A lone arginine stands at the rim of an otherwise acidic site on this target, a DUF2267 domain-containing protein from Sphingomonadales. The binder is a 63-residue minibinder that meets the site with two helices.

Target sequence, possibly one domain of the protein: MVGNRSRTYRLHLSSEGTDLFLACHYRLARIARSFIPYGATLSVALLLMGSVDTDELVAELTMPSLKKLVGNEEHYVGASAQLKPFAGAILERIAASDHIDARPTVAKLHVAAIAIMAASEDRALARAFQRLSGAFQQG

Starting binder: MVSERMLRRFLRIFSYAIDLLQKFRESRDNGGDDDDDNSRRLLREALVALRAALRIFRRILAA

Structure prediction before any mutation:
Amino acid sequence: MVGNRSRTYRLHLSSEGTDLFLACHYRLARIARSFIPYGATLSVALLLMGSVDTDELVAELTMPSLKKLVGNEEHYVGASAQLKPFAGAILERIAASDHIDARPTVAKLHVAAIAIMAASEDRALARAFQRLSGAFQQG
Amino acid sequence: MVSERMLRRFLRIFSYAIDLLQKFRESRDNGGDDDDDNSRRLLREALVALRAALRIFRRILAA
């Protein structure tokens, strides 16, 4: 039972953030050669972020440019319920580092993940996409 | 051949680190000292960003 459930995730994006998410989604859909759910894009973004070194992650979260991607456009995507504890583990890693004064929200973490995905090579997107079922969806 | 996305990511994070060091210097020049919480925060964030940029740069060189 556990791990097979899906969950709705809310994104808080600016217009620029929404455009970036859609650009990442387009890249991923081309790699997959199919119509993929928007939740697959968030899942790949989080998987990629999980492999990023802590200092790189903190730098992404503290850069002023991230604020340009956060905003009031609310978008809902469905993905594995396991994304929530996965994102939680990333937050715990950041907290343990003591490199950042303010704990980031999950919403900000999602936006940072999108930014990291946008900066990632197509090969990295392809590898992460192939690993989705092993990482979040056991079936 | 150097990855264009990796180079752009390096330059973005490195430029951020330089901006933070500039702000740190300005904070010190305005009468702050090493005990100033803002100056310490700026330096810490700059060092984190510099380490991040260096890590990316090493990956570029190893490619």

Every structure and effect here is computed, and none has been confirmed by experiment.

That arginine is the target's R27, and it lies close to the like charge of binder R5. Along the binder's first helix, R9 and R12 pair with target glutamates, while I13 and Y16 lie against target M63. On the second helix, R44, R51, R55 and R59 form salt bridges with target D101, D55, D53 and E56 respectively. Each design adds its replacements to the current lead, initially the starting binder, and is judged against it.

With R5K and R55H, the predicted hold of the binder on the target loosens. Binder K5 keeps the arginine's hydrogen bond to the backbone of target A118 and remains near R27. Binder H55 still touches target D53, but histidine is mostly neutral and the salt bridge goes, a plausible source of the loss. The lead stays.

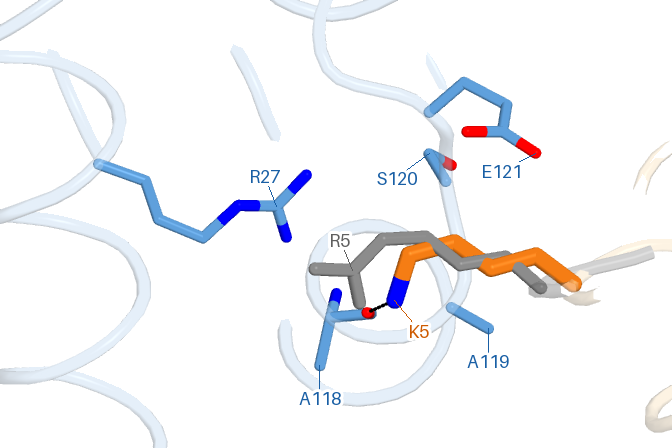
R5K is shown with target R27 and A118 to E121, with the old side chain in gray, the new one in orange and target residues in blue. These views use one predicted model apiece and draw its polar contacts as dashes; some don't hold up in repeat predictions, and the text doesn't count them.

Put simply, R9E, R51L and I56T are expected to make this binder stick far less tightly. No reliable placement emerges, so the new contacts are unknown. Binder R9 had paired with target E56 and E60, which would probably repel a glutamate. Leucine cannot keep binder R51's salt bridge to target D55, and threonine offers target E56 less hydrocarbon than isoleucine did.

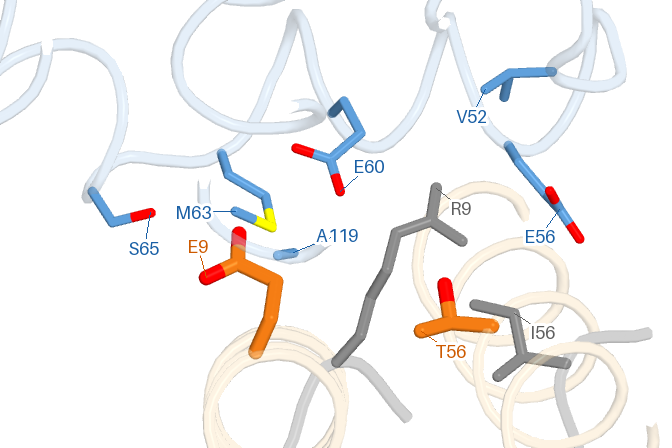
R9E and I56T are shown with target E56, E60, M63 and A119.

According to the structural model, R5K with R55V sharply decreases binding, leaving the complex undefined. This differs from the first design only at binder position 55, so valine fares worse there than histidine in this background. Short, branched and nonpolar, it is probably a poor partner for target D53, and it also favors helices less than arginine does.

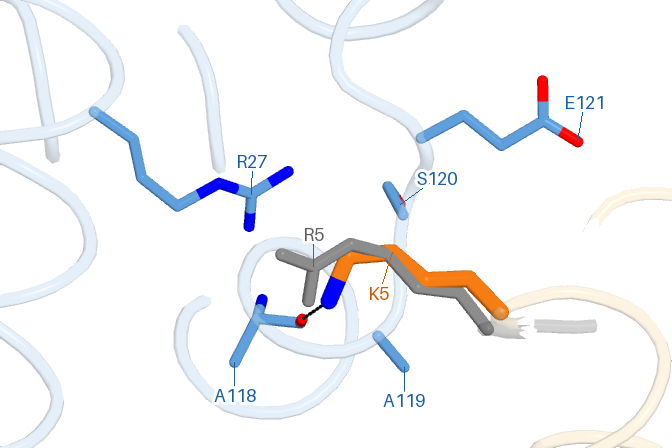
R5K is shown with target R27, A118, A119, S120 and E121.

When R9H, R12S and R44Y are introduced, the modelled complex is weaker. Binder H9 hydrogen bonds to target E60 in place of the salt bridges to E56 and E60. Binder S12 loses E60 and only grazes target M63, while binder Y44 trades the salt bridge to target D101 for a hydrogen bond to H99. The neutral contacts apparently do not repay so much lost charge pairing.

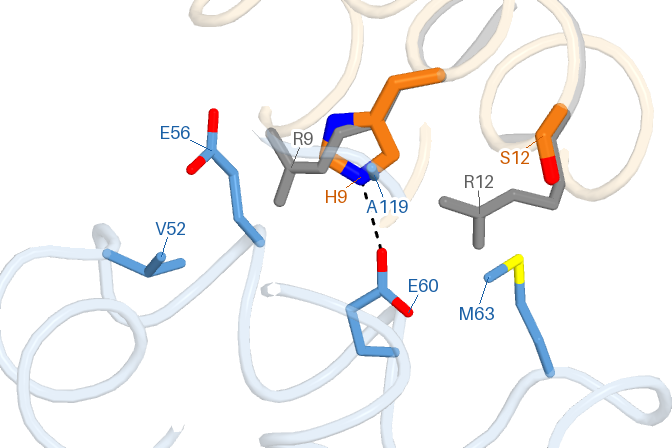
R9H and R12S are shown with target E56, E60, M63 and A119.

The variant with R9Y, A52H and R55Q is predicted to bind much worse, and its position on the target is uncertain. Binder A52 had fitted against target D55 and E56, where a histidine ring may lack room. The other replacements remove the charges facing target E56, E60 and D53, so crowding and lost attraction are both candidates.

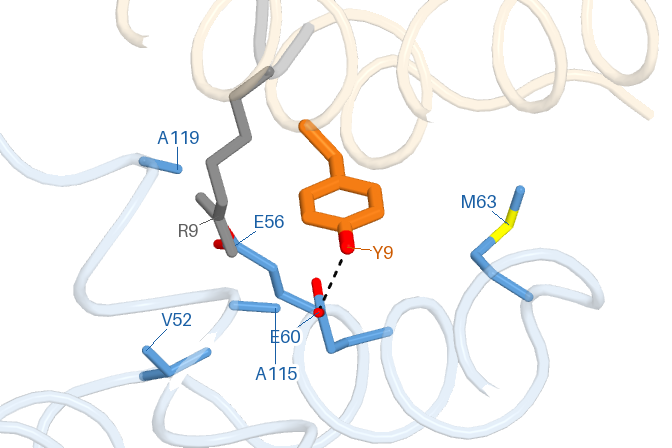
R9Y is shown with target E56, E60, A115 and A119.

With R9L and R59Y, the computed hold loosens greatly, and no dependable arrangement is found. Both binder arginines had formed salt bridges with target E56. Removing them together may leave that carboxylate without a partner, and leucine cannot offer it even a hydrogen bond.

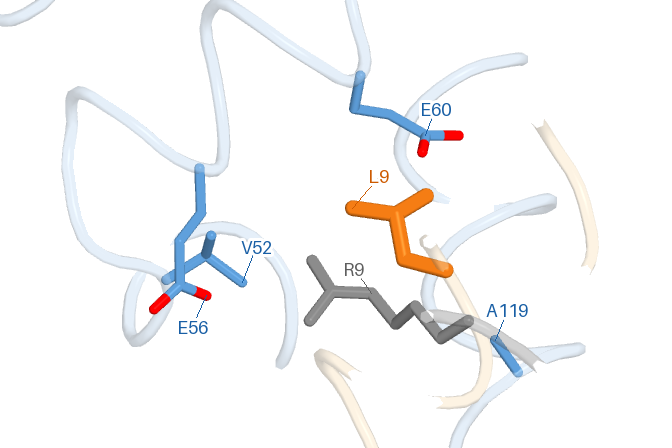
R9L is shown with target V52, E56, E60 and A119.

R5H, R12K and R59Y should, by prediction, leave this binder sticking about as tightly as before. Binder H5 avoids the charge conflict with target R27 and hydrogen bonds to the backbone of A119 instead of A118. Binder K12 preserves the salt bridge to target E60, though binder R9 loses its own, and binder Y59 gives up target E56. Gains and losses seem to cancel, and the lead stays. That R59Y is tolerated here casts suspicion on R9L in the previous design, without proving it responsible.

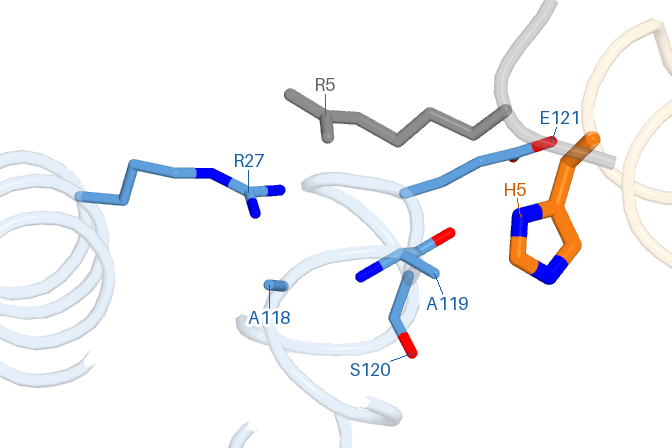
R5H is shown with target R27, A118, A119, S120 and E121.

In the model, R5L, R9I and A49H decrease binding severely, with no trustworthy structure to inspect. Nonpolar side chains can reproduce neither binder R5's hydrogen bond to target A118 nor binder R9's pairing with target E56 and E60. Binder A49 had only brushed target A59, and histidine adds bulk there that may not fit.

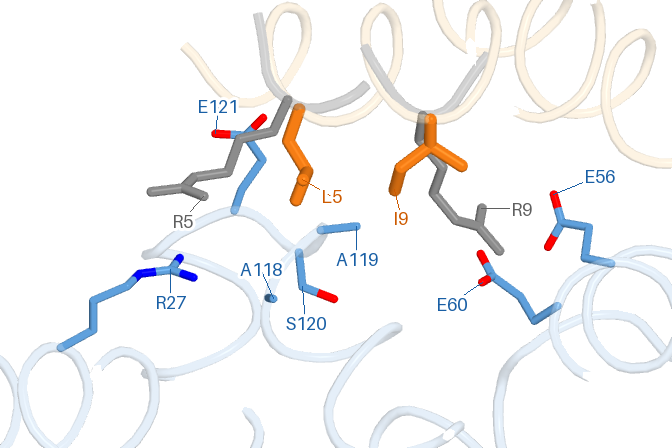
R5L and R9I, laid onto the earlier design's pose, are shown with target R27, E56, E60 and A118 to E121.

When I13N, R41Y and R55K are introduced, the predicted complex is far weaker and has no settled geometry. Asparagine puts a polar amide where binder I13 had rested on target M63, plausibly spoiling a hydrophobic contact. Binder R41 had been only marginally near target D101, and lysine retains the charge facing target D53, but neither replacement can be cleared.

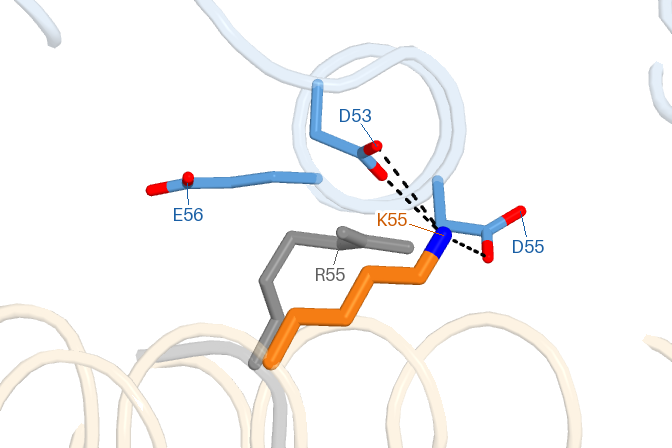
R55K is shown with target D53, D55 and E56.

As for the R41A and I56V variant, it is expected to bind the target worse. Binder A41 loses the arginine's faint contact with target D101, and binder V56 still lies against target E56. These small shifts do not readily explain the result, though less positive charge near an acidic surface may contribute.

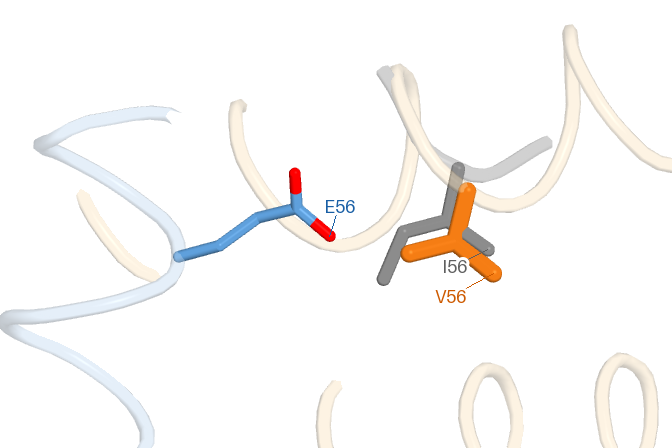
I56V is shown with target E56.

With R9N, E45N and I60A, the predicted hold tightens. Binder N9 gives up the salt bridges to target E56 and E60 but stays against A119, so arginine is not essential here. Binder N45 just reaches target H99, and binder position 60 makes no lasting contact before or after. Elsewhere, binder M6 gains a backbone hydrogen bond to target E121, and binder R5 meets target S120. A better seated first helix and one less acid facing an acidic target could both help, but no replacement is isolated. This design becomes the current lead, and all three are carried forward.

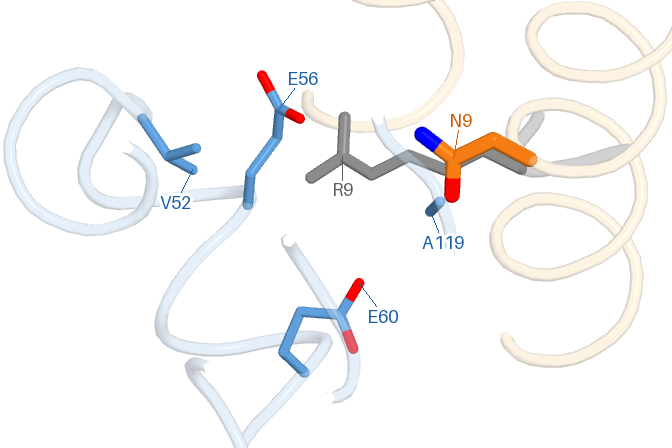
R9N is shown with target V52, E56, E60 and A119.

In short, N9Y, L11F and R55K are predicted to make the binder stick less tightly. Binder Y9 adds hydrogen bonds to target E56 and E60, K55 keeps the salt bridges to target D53 and D55, and position 11 remains off the interface. However, binder M6 loses its backbone bond to target E121, and binder R5 leaves S120 and E121. The bulkier rings may shift the start of the helix, costing more than the new bonds return.

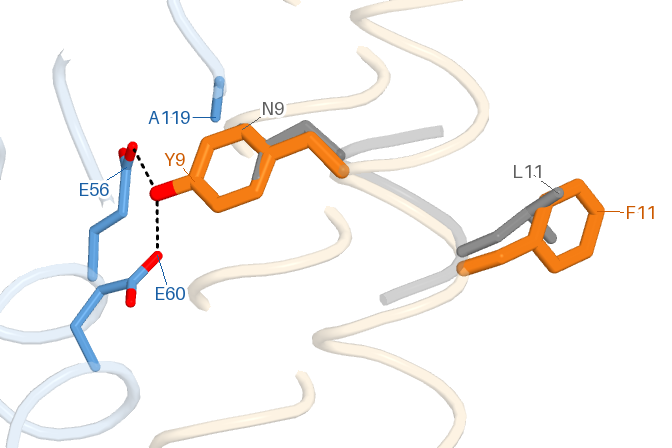
N9Y and L11F are shown with target E56, E60 and A119.

The model has I13S, R41K and N45V decreasing binding steeply. In the current lead, binder I13 rests on target A59, whereas serine merely skims M63. Binder K41 keeps the lead's salt bridge to target D101, and V45 makes only glancing contact with target T62 and H99. The M6 bond to target E121 disappears, as do the contacts of binder A52 with target D55 and binder I56 with target E56. Losing hydrophobic bulk at position 13 may unsettle both helices.

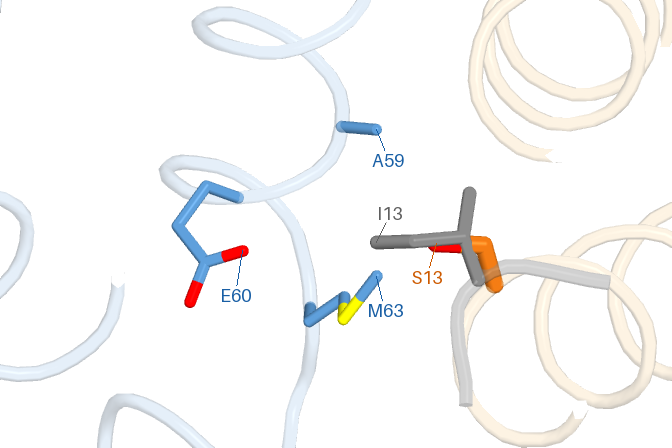
I13S is shown with target A59, E60 and M63.

Once M6F and R12K are introduced, the computed complex is much weaker. Binder F6 still touches target E121, but the backbone hydrogen bond is gone, and binder I13 leaves target A59. Binder K12 retains the contacts with target E60 and M63, and binder N9 gains a hydrogen bond to target E56. Since R12K appeared earlier in a design that held level, the rigid ring at position 6 is the likelier cause.

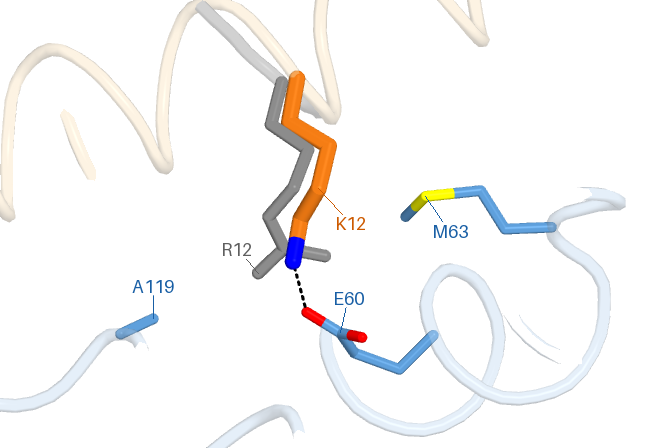
R12K is shown with target E60, M63 and A119.

The Y16E and R59F variant is predicted to bind far worse, with no credible docking. Binder Y16 had covered target A59, T62, M63 and P64 while hydrogen bonding to T62. Glutamate removes the ring and brings negative charge to an acidic target, and phenylalanine cannot maintain binder R59's salt bridge to target E56.

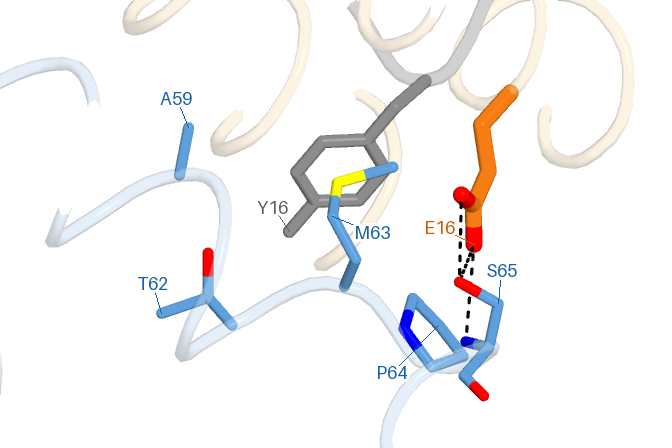
Y16E is shown with target A59, T62, M63 and P64.

With R5S and Y16V, the modelled hold loosens drastically, and the binder cannot be placed with any assurance. Serine probably falls short of the target A118 backbone that binder R5 reached. Valine has neither the flat face nor the hydrogen bonding group that binder Y16 presented to target T62.

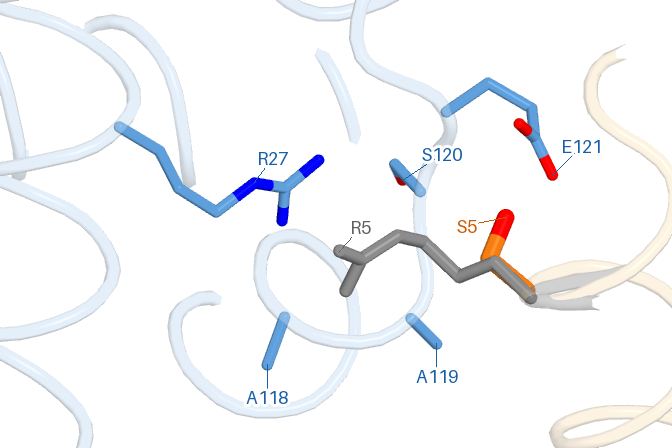
R5S and Y16V, laid onto the earlier design's pose, are shown with target R27 and A118 to E121.

Put simply, Y16H and N38E are predicted to make this binder stick more tightly. Binder H16 still covers target A59, T62 and M63 and hydrogen bonds to the T62 side chain. It lets go of target P64, and its backbone partner switches from T62 to A59. A smaller polar ring may fit this spot more closely. Binder position 38 has no stable target contact as either residue, though an indirect contribution cannot be excluded. Both replacements are kept.

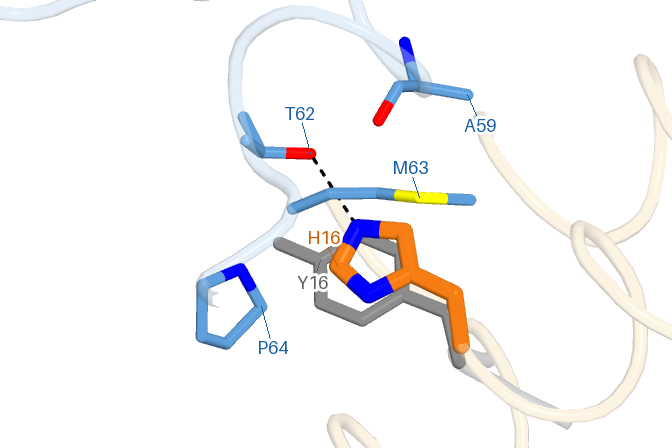
Y16H is shown with target A59, T62, M63 and P64.

That design is the best overall, with a confidently modelled interface and better predicted binding than the start. It carries R9N, Y16H, N38E, E45N and I60A.

Final binder: MVSERMLRNFLRIFSHAIDLLQKFRESRDNGGDDDDDESRRLLRNALVALRAALRIFRRALAA

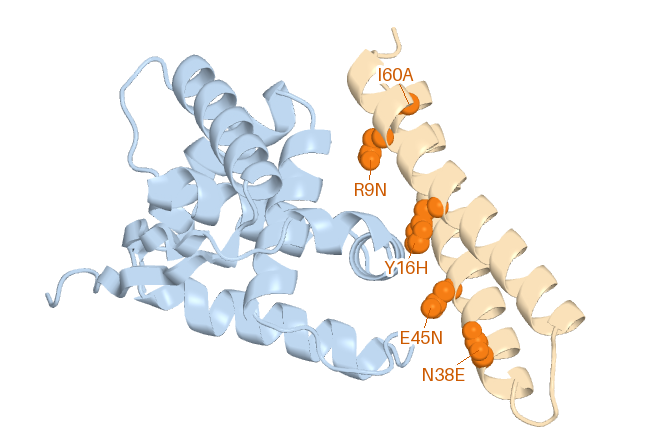
The final complex shows the target in pale blue and the binder in pale orange, with side chains that differ from the start as orange spheres.

Because replacements always come in groups, these preferences are inferences. On the binder's first helix, the predictions favor a ring that can hydrogen bond at position 16, against target A59, T62 and M63, and a hydrophobic side chain at 13. They favor a positive charge at 12 for target E60, and a compact amide at 9 beside target A119. Arginine or possibly histidine at binder position 5 reaches the target backbone around A118 and A119, while methionine at 6 accompanies a backbone bond to target E121.

On the second helix, the favored pattern keeps binder R41, R51, R55 and R59 opposite target D101, D55, D53 and E56, although R59 appears negotiable. Binder V48 and A52 supply compact nonpolar surfaces against the target helix around D55. The predictions argue against acidic or purely hydrocarbon side chains at binder position 9, small polar ones at 13, glutamate or valine at 16, phenylalanine at 6, and removing the charge at 55.